Q: How does a nanobody grip a site where acidic and polar side chains, such as Glu84 and Asn88, lie among greasy ones like Leu49 and Val87? The target is Immunity protein 53 of a polymorphic toxin system from Pseudomonadota.

Target sequence: MNDLIEALQDWYARQCNDTWEHSFGVEISNIDNPGWKIKITGASKRSILNTRIDRNETDWININADDTSFNAYGGPPNLQELLEAAVNWVHTAKNPDE

Starting nanobody: QVQLVESGGGLVQAGDSLRLSCAASGLTSSIKVMGWFRQAPGREREFVASILGGDITFYGTDSVKGRFAISRDNAKNTMYLQMNSLKPEDTAVYYCAANTRYYLDLNADYWGQGTQVTVSS

Computed backbone of the complex, before any changes:
């Protein structure tokens, strides 16, 4: 099963512990530009990503992520690409030494 | 189904640069993400960098960020890791990895045999 939704859902479910989910999570919404926004908070030890890609007036992405939060924006056709980046960010192995 | 072959490793001095290459062959259309891991003696294999969709890049640690750059040449089915300002702590066997999922971890579907990078002080 290579479903992006399942991968993101599985990560969210593993974070839930009766405390974390009251402050953190995954948010997907539309923006007035128009387009999409994906915000993820409450992760730890994640990869750093800052990328901006402008292909044309409607096809663009802008992603800023640090070790705990992910903020991604894109045009109307870019939802899948943003989901791919989000799933990569929450799942790629970046563990602290020790 | 997919074969990964690394090259470009070697012995260099601190401050030098190296470019690693990973050539992919076989059923490469199934690959969603490619990247690099490294393993120093006595340590576990650790994530270095990955590239998603040919242009979205992720880096594993602050010490790697800004010194290393991952890229891909789609025409050659080859991924690169440009390593600048090398330090003795970068000494490791570097492994190319590829996955049919959208992320990399130690259970990635395909691995190269590794290329040694040794940085002397």
């Amino acid at each position: 099963m290579n479903d992006l939704i399942e991968a993101l859902q599985d990560w969210y479910a593993r974070q839930c512990n009766d405390t974390w989910e009251h402050s953190f999570g995954v948010e997907i919404s539309n923006i007035d530009n128009p387009g999409w926004k994906i915000k993820i908070t409450g992760a730890s030890k994640r990869s750093i990503l800052n990328t901006r890609i402008d292909r044309n007036e409607t096809d663009w992405i802008n992603i800023n992520a640090d070790d705990t939060s992910f903020n991604a924006y894109g045009g109307p056709p870019n939802l899948q690409e943003l989901l791919e980046a989000a799933v990569n960010w929450v799942h790629t192995a970046k563990n602290p030494d020790e | 189904q997919v074969q990964l072959v690394e090259s470009g490793g070697g012995l260099v001095q601190a401050g030098d640069s190296l470019r690693l290459s990973c050539a992919a062959s076989g059923l490469t259309s199934s690959i969603k993400v490619m990247g690099w891991f490294r393993q120093a003696p006595g340590r576990e294999r650790e994530f270095v960098a990955s590239i998603l969709g040919g242009d979205i890049t992720f880096y594993g640690t602050d010490s790697v960020k800004g010194r290393f750059a991952i890229s891909r040449d789609n025409a050659k089915n080859t991924m690169y890791l440009q390593m600048n300002s090398l330090k003795p702590e970068d000494t490791a066997v570097y492994y190319c990895a590829a996955n049919t999922r959208y992320y990399l971890d130690l259970n990635a579907d395909y691995w190269g045999q590794g290329t040694q990078v040794t940085v002397s002080s």

A: It must cover the greasy surface without stranding the polar groups. Initially, the binder's CDR2 spans target strand and helix residues, while CDR3 lies against the helices. All structures and binding effects here are computed, not measured. Numbering is sequential along each chain, not an antibody scheme.

Q: What does Tyr103Arg + Leu104Val in CDR3 do?

A: It is computed to be unfavorable. Tyr103 rests on target Val87, Asn88 and His91, whereas arginine keeps only His91. Position 104 also loses its backbone hydrogen bond to target Ala93. Either loss could be responsible.

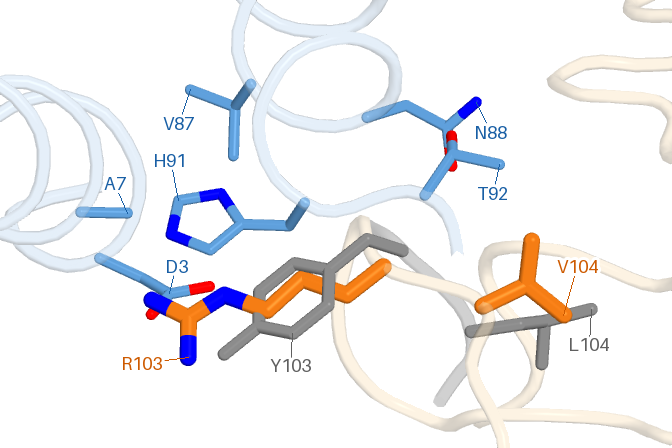
Tyr103Arg + Leu104Val near target Val87, Asn88 and His91, with old side chains gray, new ones orange and target residues blue. The close-ups each come from a single predicted structure, whose polar contacts are dashed; the text follows the consensus of the predictions, so the two can differ.

Q: And Ser50Lys, in CDR2?

A: This is computed to be favorable and becomes the working design. Serine hardly reaches target Asn88, but the longer lysine lies against it and hydrogen-bonds to both its side chain and backbone. That plausibly outweighs the binder's Asp55 losing its salt bridge to target Arg55 as the pose shifts.

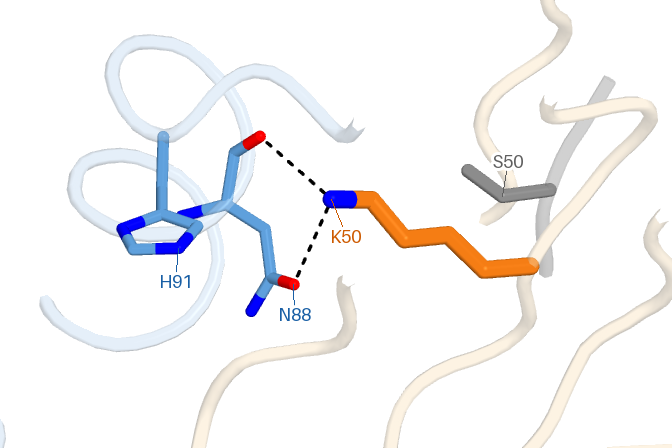
Ser50Lys with target Asn88 and His91.

Q: Asp55Ile + Asp105Glu, in CDR2 and CDR3?

A: The pair is computed to be unfavorable. Isoleucine settles on target Ile53, which aspartate only grazed. Glu105 keeps the hydrogen bond to target His91 but gives up close packing on His91 and Ala93.

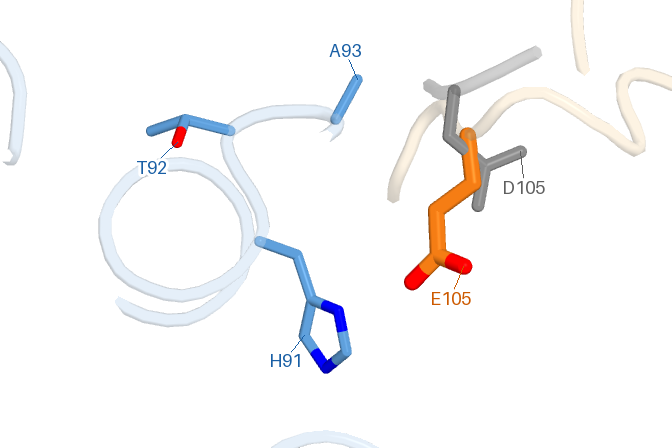
Asp105Glu with target His91, Thr92 and Ala93.

Q: Tyr59Ile + Tyr103His, across the same loops?

A: That mutant is computed to be strongly unfavorable. The pose moves, and position 59 loses its backbone hydrogen bond to target Ser47. His103 still meets target Val87 and His91 but leaves Ala7. The two effects cannot be separated.

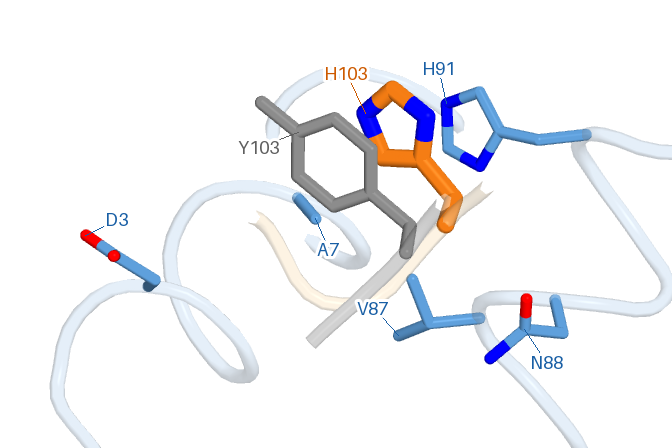
Tyr103His with target Ala7, Val87 and His91.

Q: Asp55Tyr + Tyr103Arg?

A: It is computed to be very unfavorable, and no reliable pose emerges. Putting a charge where Tyr103 covered target Ala7 and Val87 may be costly, though the bulkier residue at 55 could also contribute.

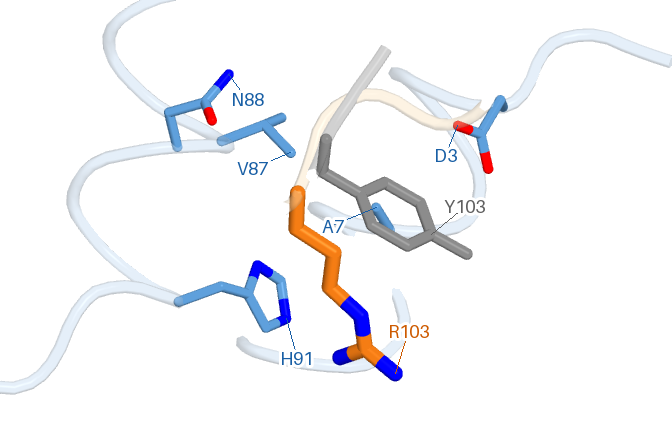
Tyr103Arg with target Ala7, Val87 and His91.

Q: What about Asp55Ile alone?

A: It is computed to be unfavorable. Isoleucine gains a nonpolar contact with target Ile53, so the contacts do not explain the decline.

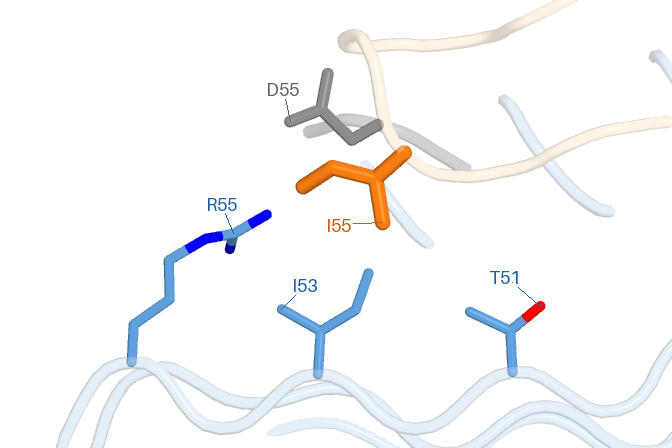
Asp55Ile with target Thr51, Ile53 and Arg55.

Q: Leu52Glu in CDR2 + Tyr103Lys?

A: Together they are computed to be strongly unfavorable, leaving the docking uncertain. Leu52 sat on target Glu84, Ala85 and Asn88, where a glutamate might be repelled by Glu84. Lysine also removes the ring from 103.

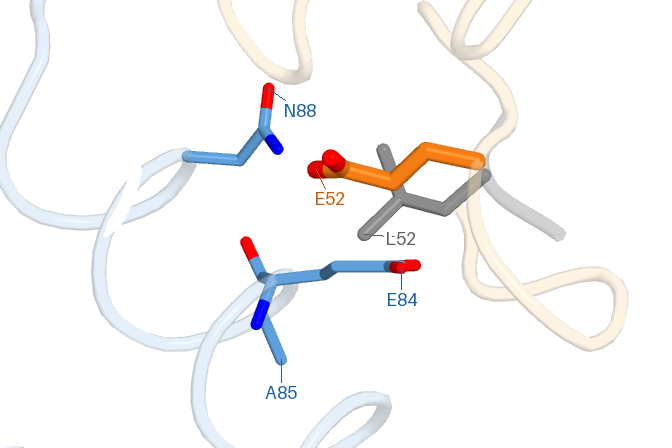
Leu52Glu, overlaid on the earlier design's pose, with target Glu84, Ala85 and Asn88.

Q: Tyr59Gln + Asp105Met?

A: This is computed to be highly unfavorable, with no dependable placement. Tyr59 made a backbone hydrogen bond to target Ser47, and Asp105 bonded to target His91, a role methionine suits poorly. Either substitution may matter.

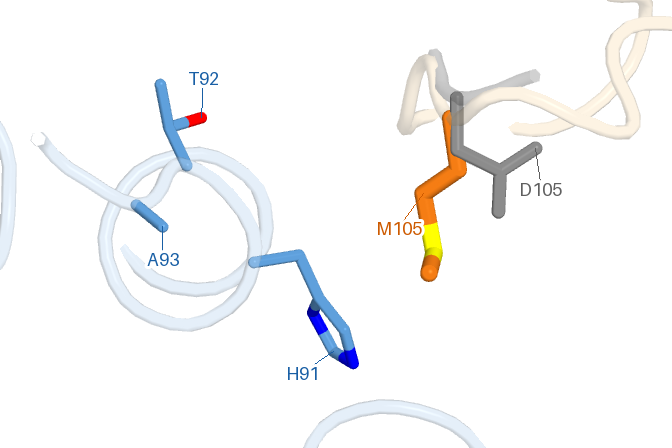
Asp105Met with target His91, Thr92 and Ala93.

Q: Phe58Leu in CDR2 + Tyr103Asp?

A: The combination is computed to be strongly unfavorable, and its pose is unresolved. Phe58 covered target Leu49, Ala85, Asn88 and Trp89. Leucine stays hydrophobic, while aspartate brings charge to the patch around target Val87, arguably the harsher change.

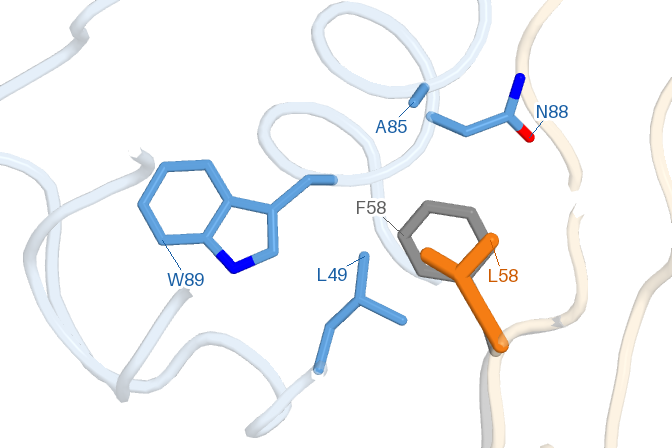
Phe58Leu with target Leu49, Ala85, Asn88 and Trp89.

Q: Asp105Glu by itself?

A: Alone, it is computed to be unfavorable. The longer acid touches target His91 but no longer hydrogen-bonds to it or rests on Ala93. The binder's Lys50 also trades its bond to the target's Asn88 backbone for one to Thr92. The extra length may fit this pose poorly.

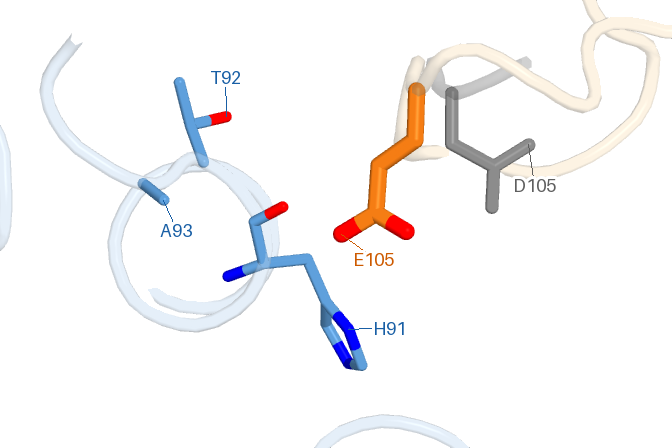
Asp105Glu with target His91, Thr92 and Ala93.

Q: Tyr102Lys + Asp105Tyr, both in CDR3?

A: They are computed to be very unfavorable, and the complex cannot be placed with confidence. Tyr102 lay on target Asp3, Leu4 and Glu84 and hydrogen-bonded to Gln80. Lysine might suit those acids but lacks a flat ring, and Tyr105 replaces the small acid bonded to target His91.

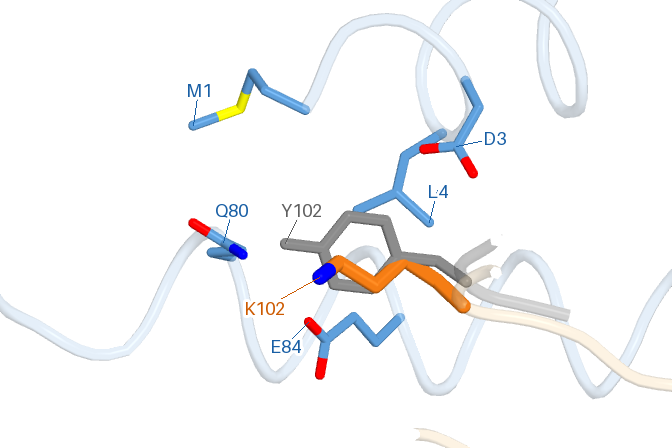
Tyr102Lys with target Asp3, Leu4, Gln80 and Glu84.

Q: Lys50Asn + Asp105Glu?

A: This pair is computed to be favorable, and both enter the working design. Asn50 hydrogen-bonds to target Asn88 and Thr92, where lysine engaged Asn88. Glu105 leaves target His91 for Pro96, and the binder's Asp55 regains its salt bridge to target Arg55. Since Asp105Glu alone fared worse, the gain probably depends on Asn50, by itself or in combination.

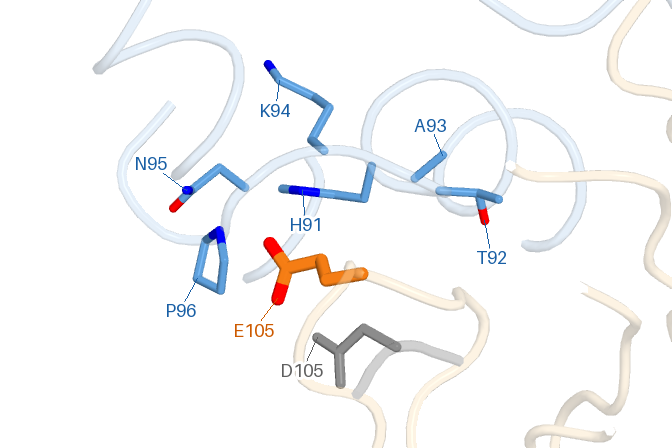
Asp105Glu with target His91, Ala93 and Pro96.

Q: Tyr103Phe + Asn107Arg, within CDR3?

A: The mutant is computed to be strongly unfavorable. Phenylalanine keeps target Val87, Asn88 and His91 but loses Thr92. Arg107 abandons asparagine's contact with target Pro96, and the binder's Leu104 loses its backbone bond to target Ala93. The missing hydroxyl cannot be singled out.

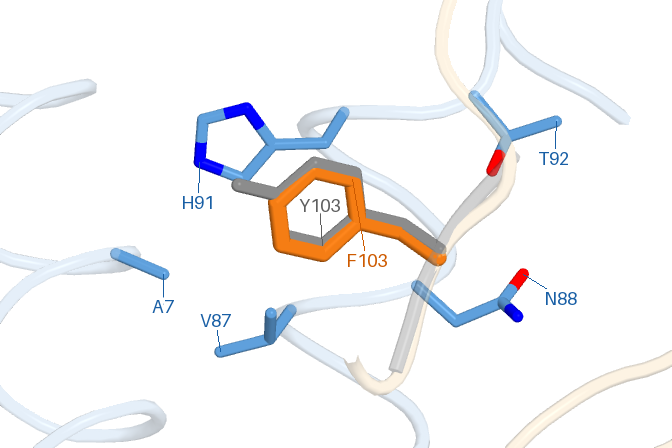
Tyr103Phe with target Val87, Asn88, His91 and Thr92.

Q: Thr57Gln, in CDR2?

A: It is computed to be unfavorable. Both side chains merely brush target Leu49, and glutamine drops a faint contact with Thr51. The binder's Phe47 and Leu106 leave target Ala93, so the effect may be indirect.

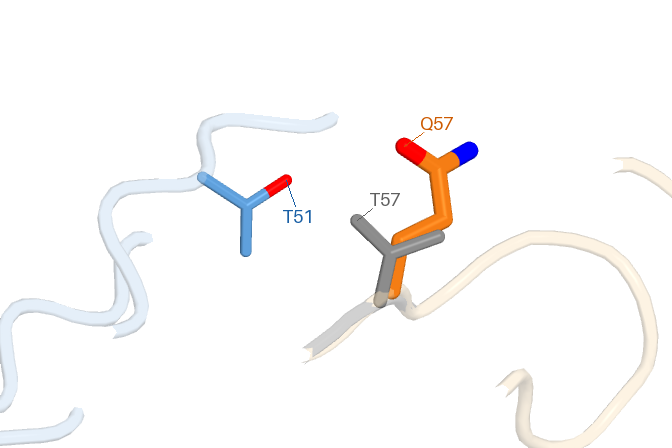
Thr57Gln with target Thr51.

Q: Tyr103Asn + Leu106Asp, in CDR3?

A: This is computed to be highly unfavorable. The small Asn103 loses target Val87 and scarcely reaches Asn88 and His91. Leu106 lay on target Ala93 and Lys94, with a backbone bond to the latter, but aspartate holds no lasting contact. Lost nonpolar cover is a likely cause.

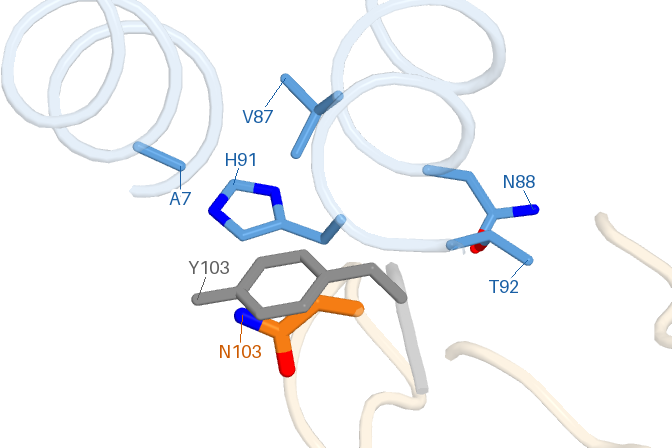
Tyr103Asn with target Val87, Asn88 and His91.

Q: Asp55Ile + Phe58Leu?

A: The pair is computed to be favorable and joins the working design. Ile55 barely meets the target, giving up the salt bridge to Arg55 but removing a negative charge near Glu81. Leu58 keeps target Ser47, Leu49, Asn88 and Trp89, exchanging Ala85 for Thr92. The pose shifts, and the binder's Ile56 gains packing on target Leu49 and Thr51. Neither substitution appears alone on this background, so neither earns sole credit.

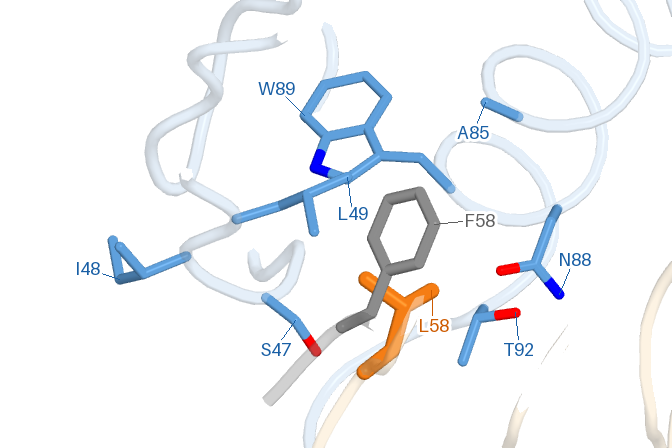
Phe58Leu with target Leu49, Asn88, Trp89 and Thr92.

Q: Which design is best overall?

A: That last mutant, carrying Ser50Asn + Asp55Ile + Phe58Leu + Asp105Glu. It has a confidently modelled interface and is computed to be far more favorable than the start.

Final sequence: QVQLVESGGGLVQAGDSLRLSCAASGLTSSIKVMGWFRQAPGREREFVANILGGIITLYGTDSVKGRFAISRDNAKNTMYLQMNSLKPEDTAVYYCAANTRYYLELNADYWGQGTQVTVSS

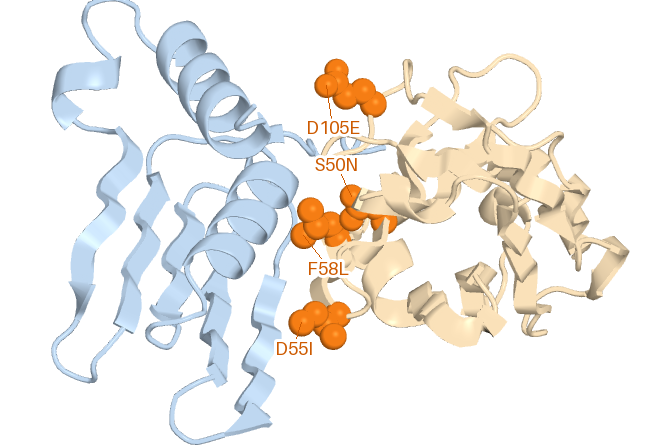
The final complex, with the target pale blue, the binder pale orange and side chains that differ from the start as orange spheres.

Q: What does this target want from a binder?

A: The predictions favor a hydrogen-bond donor at binder position 50 that reaches target Asn88. Around it they favor hydrophobic side chains: Leu52 on target Glu84 and Asn88, Ile56 on Leu49 and Thr51, and Leu58 on Leu49 and Trp89. In CDR3, they favor Tyr102 on target Leu4 and Glu84, and Tyr103 on Val87 and His91. Framework residues add support, with Phe47 on target Thr92 and Asp62 paired with Lys94.

They argue against placing charge at binder positions 52, 102, 103 or 106, or replacing Tyr59 or Tyr103 at all, though that evidence comes entirely from paired substitutions. Ile55 and Glu105 are favored only in combination with other changes, so neither should be assumed to help alone.